# Mutating a minibinder against a DUF6036 family nucleotidyltransferase from Roseivirga pacifica

Target: MNNLFNPDFIDFLTCFNRFGVKYILVGGYSVVLHGYPRTTGDMDLWTECSKENYGSIVRAFDCFDLPVFDMTEDNFLDTENLNVFRFGRPPVAIDLITKVTGLDFASAWNRKEVASFEGLSVNYLHLSDLKTTKLATGRPKDINDLQNLE

Starting binder: MKVIIFVDSKDPEIEAAFYKYVEENPDFDSPQQLLEDFLAERGLTAEDYKNYQFAYNYEDFPDVDI

Folding the sequences together gives this model.
């Protein structure tokens, strides 16, 4: 079976949606959703950096039965010093990201795309915003992604 | 640079040894690779743990993909 998301990620996003977490899927999965099929493993979620959204995230983590560990409210909001929270769940990981260079969350949220996958709504970056992120980082793989997202 | 690395272990000696390892290797390029190097020295991998956590500023690690 060739599923885009593993069942663990489906369960995670189900909990996020249940508790109204504001998130936008970024990174490799967003590239695949825009039609460039390539290998991707970790799920990267850009989350609104706010007290309200942190509260929703905590409830969603409880729903998923995942402790927040050292992702306290203070650490989550300290985006100038900490802006990626990786939750390793071998063989994969889930990243919560609180800052994306070159984009504003409110604007990206307004432009976001929504896909339905196995009855689950998934928010992901608008194509123009995805291209902005790839231009901002500019690594060889980012340039390769840009060439394939036309 | 502010970095948080957590291993969901019930062995406080492993956790203490890892924090010392981080102090001894301050010029690492990737939090994930640093953890895996530490564990490999002990004959382990990240897959031997149910959970682990990193927190970092991705701007401090330009070669790390997110």
């Amino acid at each position: 079976m060739n599923n885009l998301f593993n069942p663990d990620f489906i369960d995670f996003l189900t909990c996020f949606n249940r508790f109204g977490v504001k998130y936008i899927l970024v990174g490799g999965y967003s590239v695949v959703l825009h039609g460039y099929p390539r290998t991707t493993g970790d799920m990267d979620l850009w989350t609104e950096c706010s007290k309200e959204n942190y509260g929703s995230i905590v409830r969603a983590f409880d729903c998923f039965d995942l402790p927040v560990f050292d992702m306290t409210e203070d650490n989550f909001l300290d985006t100038e010093n900490l802006n990626v929270f990786r939750f390793g769940r071998p063989p994969v990981a889930i990243d919560l990201i609180t800052k994306v260079t070159g984009l504003d969350f409110a604007s990206a949220w307004n432009r976001k795309e929504v896909a339905s996958f196995e009855g689950l709504s998934v928010n992901y970056l608008h194509l123009s915003d995805l291209k902005t992120t790839k231009l901002a980082t500019g690594r060889p793989k980012d340039i390769n992604d840009l060439q394939n997202l036309e | 640079m502010k970095v948080i690395i957590f291993v969901d272990s019930k062995d406080p000696e492993i956790e203490a040894a890892f924090y010392k390892y981080v102090e001894e290797n301050p010029d690492f390029d990737s939090p994930q690779q640093l953890l895996e190097d530490f564990l490999a020295e002990r004959g382990l991998t990240a897959e031997d743990y149910k959970n682990y956590q990193f927190a970092y500023n991705y701007e401090d690690f330009p070669d790390v993909d997110i």

All structures and binding outcomes here are computed predictions, not measurements.

## Q53L

Q: Q53, on the binder's second strand, hydrogen-bonds to the backbone of target V68 and D70 and touches F69, D70 and F87. Is Q53L a poorer binder than the template, the best design so far?

A: No, it is predicted to be better, and becomes the template. Leucine gives up the hydrogen bonds but also reaches target F85. This aromatic patch probably prefers a hydrophobic partner.

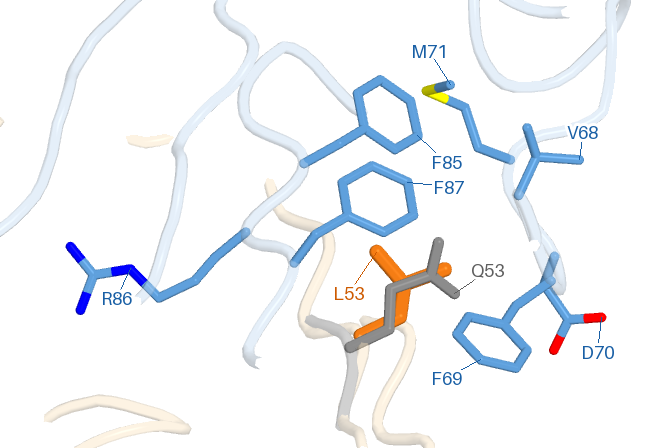
Q53L near target F69, F85 and F87, with the old side chain gray, the new one orange and target residues blue. These views use one predicted model apiece and draw its polar contacts as dashes; the discussion ignores those that don't recur across predictions.

## K50D+A55W+N57S

Q: Binder K50 grazes target G88 to P90, A55 rests on F85, and N57 hydrogen-bonds to E80's backbone and N83. Does K50D+A55W+N57S make the binder stickier?

A: No, far less sticky in the prediction, with no reliable pose. Tryptophan may be too bulky beside target F85, though no mutation is isolated.

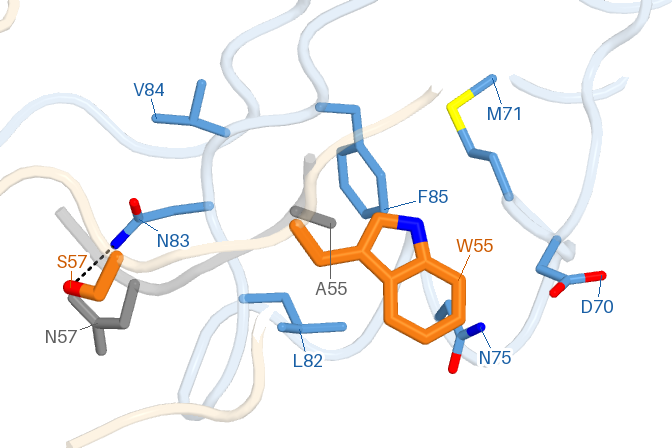
A55W and N57S near target L82, N83 and F85.

## D29E+Y58F+E59K

Q: Binder loop residue D29 has no steady contact. Y58 touches target N83, V84 and K99, and both Y58 and E59 hydrogen-bond to T101. Does D29E+Y58F+E59K help or harm binding?

A: It is predicted to help, and becomes the template. F58 keeps only its backbone bond to target N83, while binder V64 gains V84 and I97, and D65 gains G27. Releasing target T101 may let the tail settle better.

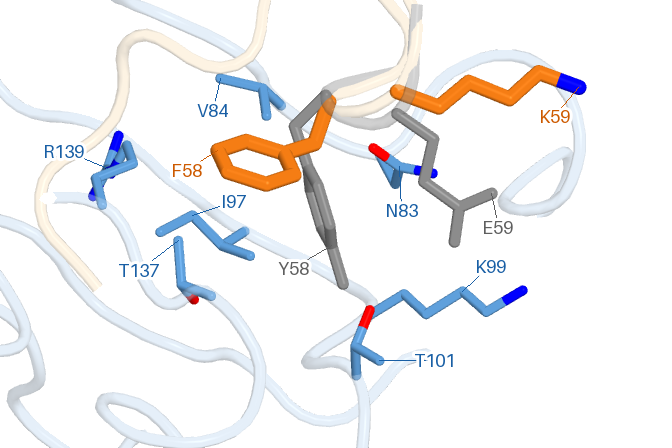
Y58F and E59K near target N83, K99 and T101.

## I4L+Y52L+I66Y

Q: Binder I4 touches target D70, Y52 lies against R86 and G88, and terminal I66 touches T133. Both Y52 and I66 form backbone bonds, to G88 and G27 respectively. Could I4L+Y52L+I66Y weaken the interaction?

A: Yes, it likely weakens it greatly: no dependable pose emerges. Losing the ring at 52 or crowding the tail could be responsible.

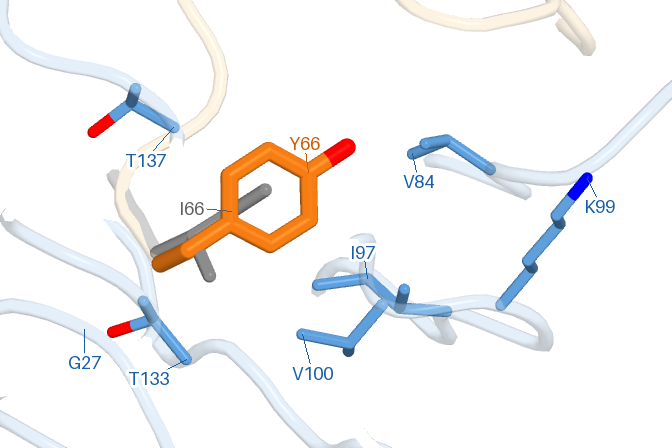
I66Y near target G27, V100 and T133.

## D8K+Q32M

Q: On the binder's first strand, D8 has no steady contact; helical Q32 hydrogen-bonds to target R86. Would D8K+Q32M compromise the binder's hold?

A: Yes, severely, as modelled, leaving no convincing pose. Methionine cannot replace that hydrogen bond, but the contacts do not explain so large a drop.

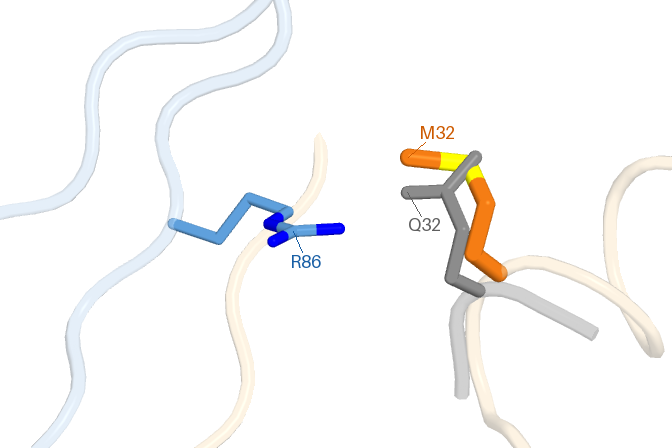
Q32M near target R86, overlaid on the template's pose.

## K2T+Y56W+F58N

Q: Binder K2 hydrogen-bonds to target N75, forms a salt bridge with D78 and touches N81 and L82. Y56 pairs with the backbone of N83 and V84, and F58's backbone bonds to N83. Is K2T+Y56W+F58N a poorer binder?

A: Yes, it is predicted to be poorer. The backbone bonds survive, and W56 and N58 reach target R86 and V84 respectively, but T2 retains only L82. Losing lysine's polar contacts is a plausible cost.

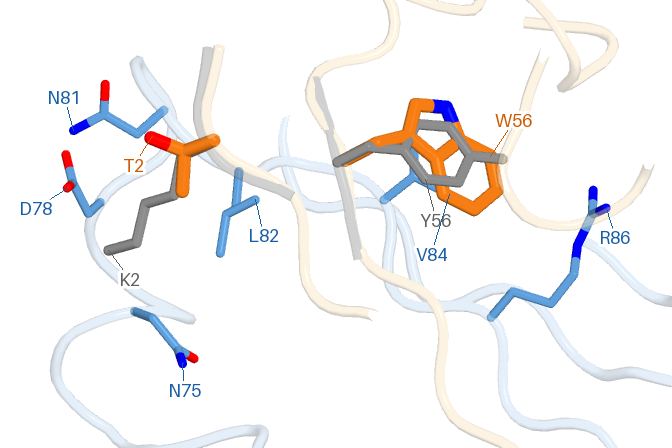
Y56W and K2T near target N75, D78, V84 and R86.

## N51S+Y52G+N57K

Q: Binder N51 touches target F69, Y52 covers R86 and G88, and N57 hydrogen-bonds to E80's backbone and N83. Does N51S+Y52G+N57K make the binder stickier?

A: No, much less sticky by prediction, without a trustworthy pose. Glycine may destabilize the strand, and lysine may not reproduce asparagine's bonds; these effects cannot be separated.

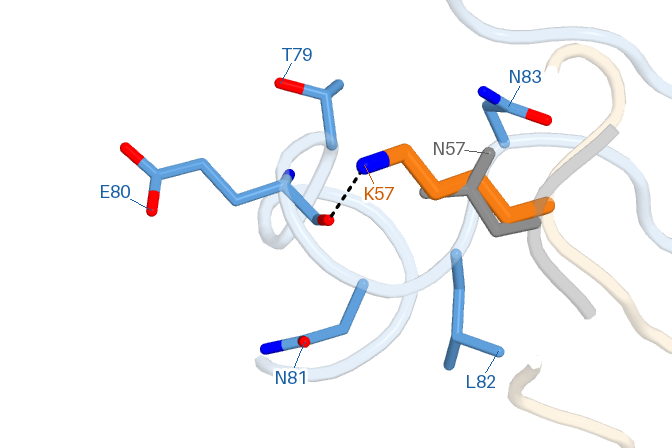
N57K near target E80, N81 and N83.

## F6V+S9F

Q: On the binder's first strand, F6 touches target F69 and S9 has no steady partner. Does F6V+S9F help or harm binding?

A: It helps in the prediction and is carried forward. V6 still touches target F69, and F9 has no steady contact. Binder D8 now meets F69, Y49 meets P90 and N51 meets P67, although Q32 loses its bond to R86. The smaller valine may allow a closer fit.

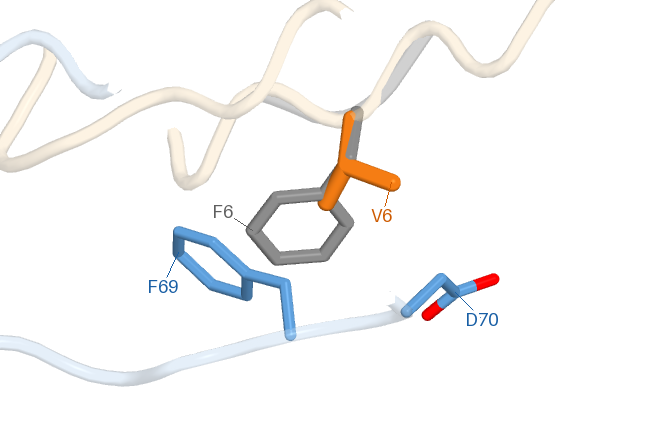
F6V near target F69 and D70.

## K50A+F58L+D63S

Q: Binder K50 skims target G88 to P90, F58's backbone bonds to N83, and D63 forms a salt bridge with R86. Could K50A+F58L+D63S weaken the interaction?

A: Unlikely; predicted binding stays similar, and the template stands. L58 keeps the backbone bond. S63 loses the bridge, but binder Q32 and Y52 now hydrogen-bond to target R86, perhaps compensating.

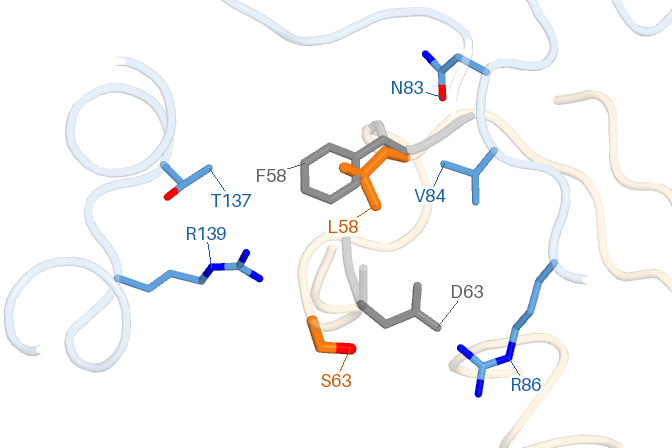
F58L and D63S near target N83, R86 and R139.

## K50Y+L53I+I66A

Q: Binder K50 brushes the target's P90 loop, L53 nestles among F69, D70, M71, F85 and F87, and I66 bonds to G27's backbone and touches V100 and T133. Would K50Y+L53I+I66A compromise the hold?

A: Yes, the predicted hold loosens. I53 loses target D70 and F85, and A66 loses isoleucine's contacts. Isoleucine's early branch may fill the patch poorly, while alanine is probably too small to anchor the tail.

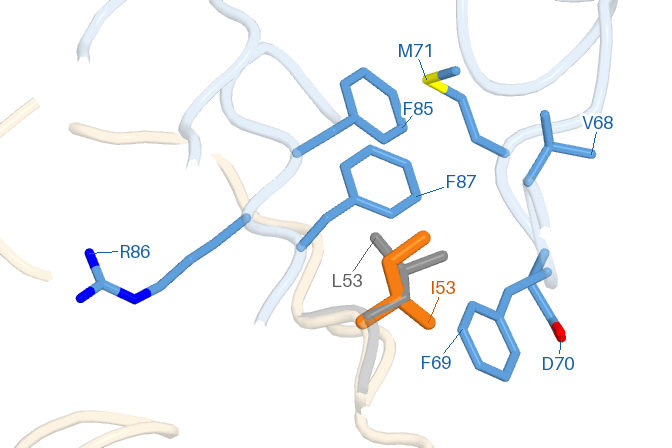
L53I near target F69, M71, F85 and F87.

## A55E

Q: A55, on the binder's second strand, sits against target F85. Is A55E a poorer binder?

A: Yes, far poorer as computed, with no reliable pose. This lone mutation suggests that a longer, charged side chain fits badly against the target's aromatic ring.

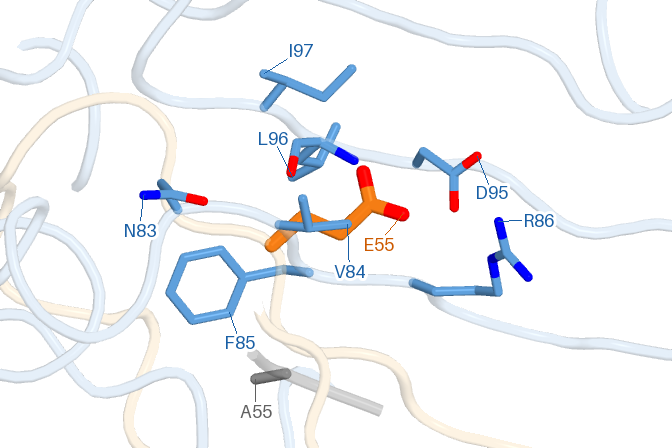
A55E near target V84, F85 and R86, overlaid on the template's pose.

## V6G+D8E+F54L

Q: Binder V6 and D8 touch target F69, while F54 lies against R86 and pairs with its backbone. Does V6G+D8E+F54L make the binder stickier?

A: No, it is predicted to be about equally sticky, so the template stays. E8 keeps target F69, G6 only grazes it, and L54 retains just the backbone pairing. The side chains at 6 and 54 seem dispensable here.

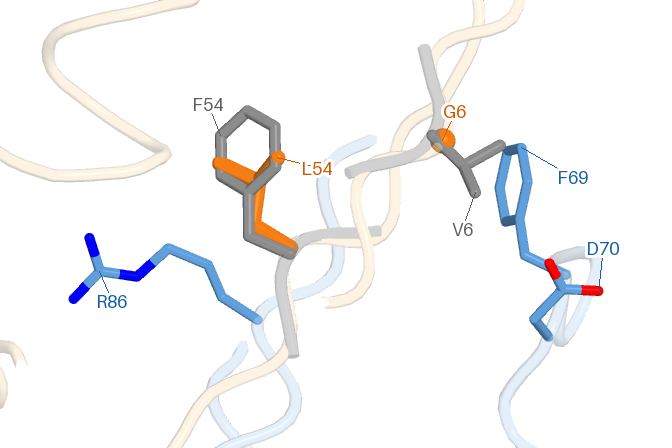
F54L and V6G near target F69 and R86.

## A46Y+A55R

Q: Binder loop residue A46 touches target P90, and A55 faces F85. Does A46Y+A55R help or harm binding?

A: It greatly harms predicted binding, and no credible pose remains. Arginine probably overfills the space at 55, echoing tryptophan and glutamate, though Y46 may contribute.

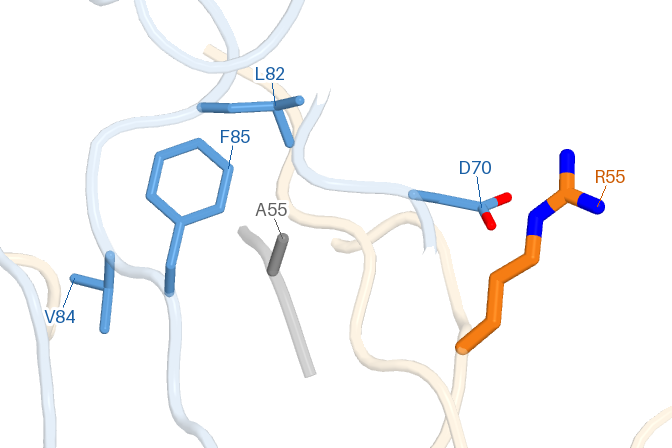
A55R near target L82 and F85, overlaid on the template's pose.

## I4E+A55L

Q: Binder I4 rests on target D70, and A55 on F85. Could I4E+A55L weaken the interaction?

A: Yes, it likely weakens it. L55 reaches target N75, L82 and F85, but binder K2 loses its bond to N75, and E4 sits near the like-charged D70. Crowding, repulsion or both may be responsible.

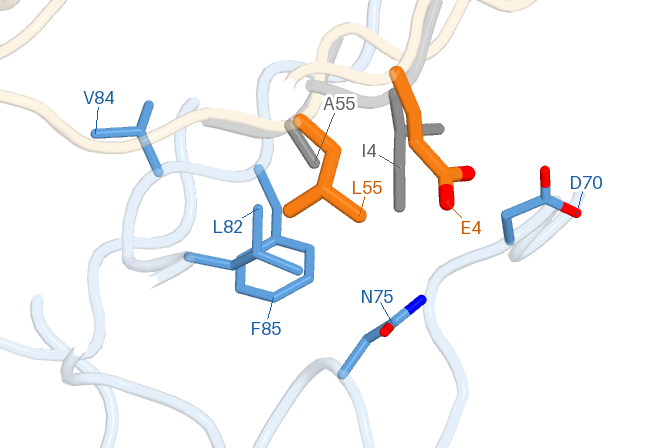
A55L and I4E near target D70, N75, L82 and F85.

## V6F+L35F+L53Q

Q: Binder V6 touches target F69, helical L35 has no steady contact, and L53 fills the patch around F69, M71, F85 and F87. Would V6F+L35F+L53Q compromise the hold?

A: Yes, the modelled hold is weaker. Q53 regains its hydrogen bonds to the target backbone but loses M71 and F85; F6 keeps F69, and F35 makes no steady contact. This again suggests a hydrophobic preference at 53, though the mutations act together.

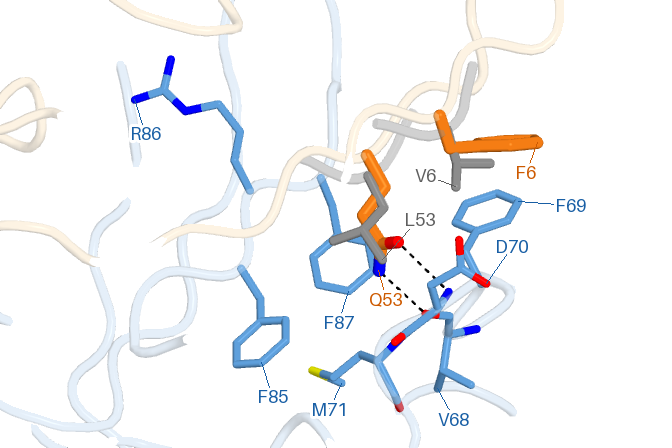
L53Q and V6F near target V68, F69, D70 and F85.

## D8K+Q32M+L53F

Q: Binder D8 touches target F69, Q32 now only grazes R86, and L53 contacts F69, D70, M71, F85 and F87. Is D8K+Q32M+L53F a poorer binder?

A: No, it is predicted to be better, and becomes the template. Each new residue keeps its predecessor's partners, while binder Y56 and V64 gain target R86 and F58 gains V84. Phenylalanine may fill the aromatic patch more fully. D8K+Q32M fared badly on an earlier template, so its effect evidently depends on context.

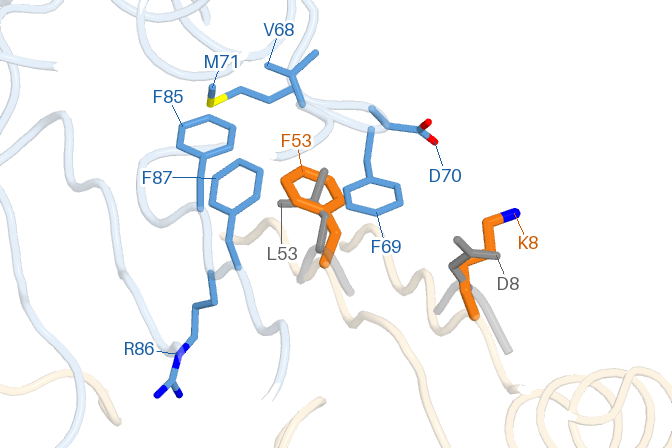
L53F and D8K near target F69, M71, F85 and F87.

## K2N+Y56T+D63Y

Q: Binder K2 bonds to target N75 and D78, Y56 covers V84 and R86, and D63 forms a salt bridge with R86. Does K2N+Y56T+D63Y make the binder stickier?

A: No, less sticky in the prediction, and the template stays. N2 loses those bonds, T56 keeps only backbone pairing, and Y63 touches target R86 without the charge attraction. Any of these losses could matter.

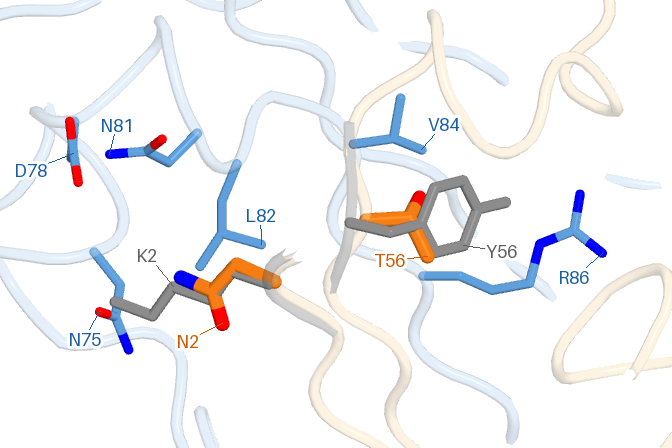
Y56T and K2N near target N75, D78, V84 and R86.

## The best design and what the target wants

The best design carries F6V+D8K+S9F+D29E+Q32M+Q53F+Y58F+E59K. It is predicted to bind far better than the start, with a confidently modelled interface.

Final binder: MKVIIVVKFKDPEIEAAFYKYVEENPDFESPMQLLEDFLAERGLTAEDYKNYFFAYNFKDFPDVDI

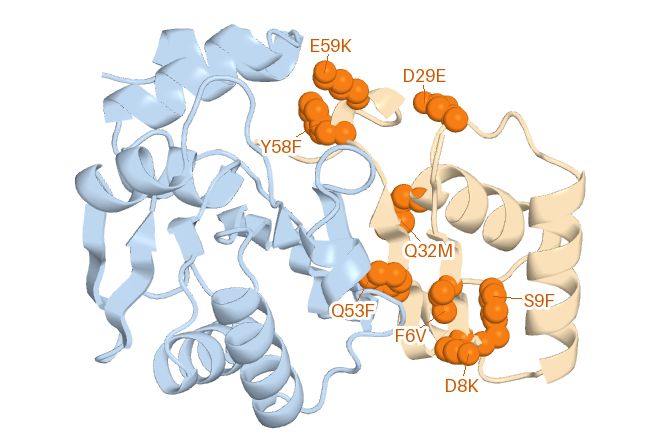
The final complex, with the target pale blue, the binder pale orange and side chains changed from the start as orange spheres.

The predictions favor a binder strand, residues 52 to 56, whose backbone pairs with the target between N83 and G88. Position 53 wants a sizeable hydrophobic side chain, leucine or phenylalanine, against target F69, M71, F85 and F87. Position 55, facing F85, does best as alanine.

With less certainty, since these positions changed only in combination, they favor keeping binder K2 beside target N75 and D78, Y52 and Y56 along the paired strand, N57 beside E80 and N83, and I66 against V100 and T133. Binder positions 6, 54 and 58 appear more tolerant.

The predictions argue against bulk or charge at binder position 55, glutamine or isoleucine at 53, and an acidic side chain next to target D70.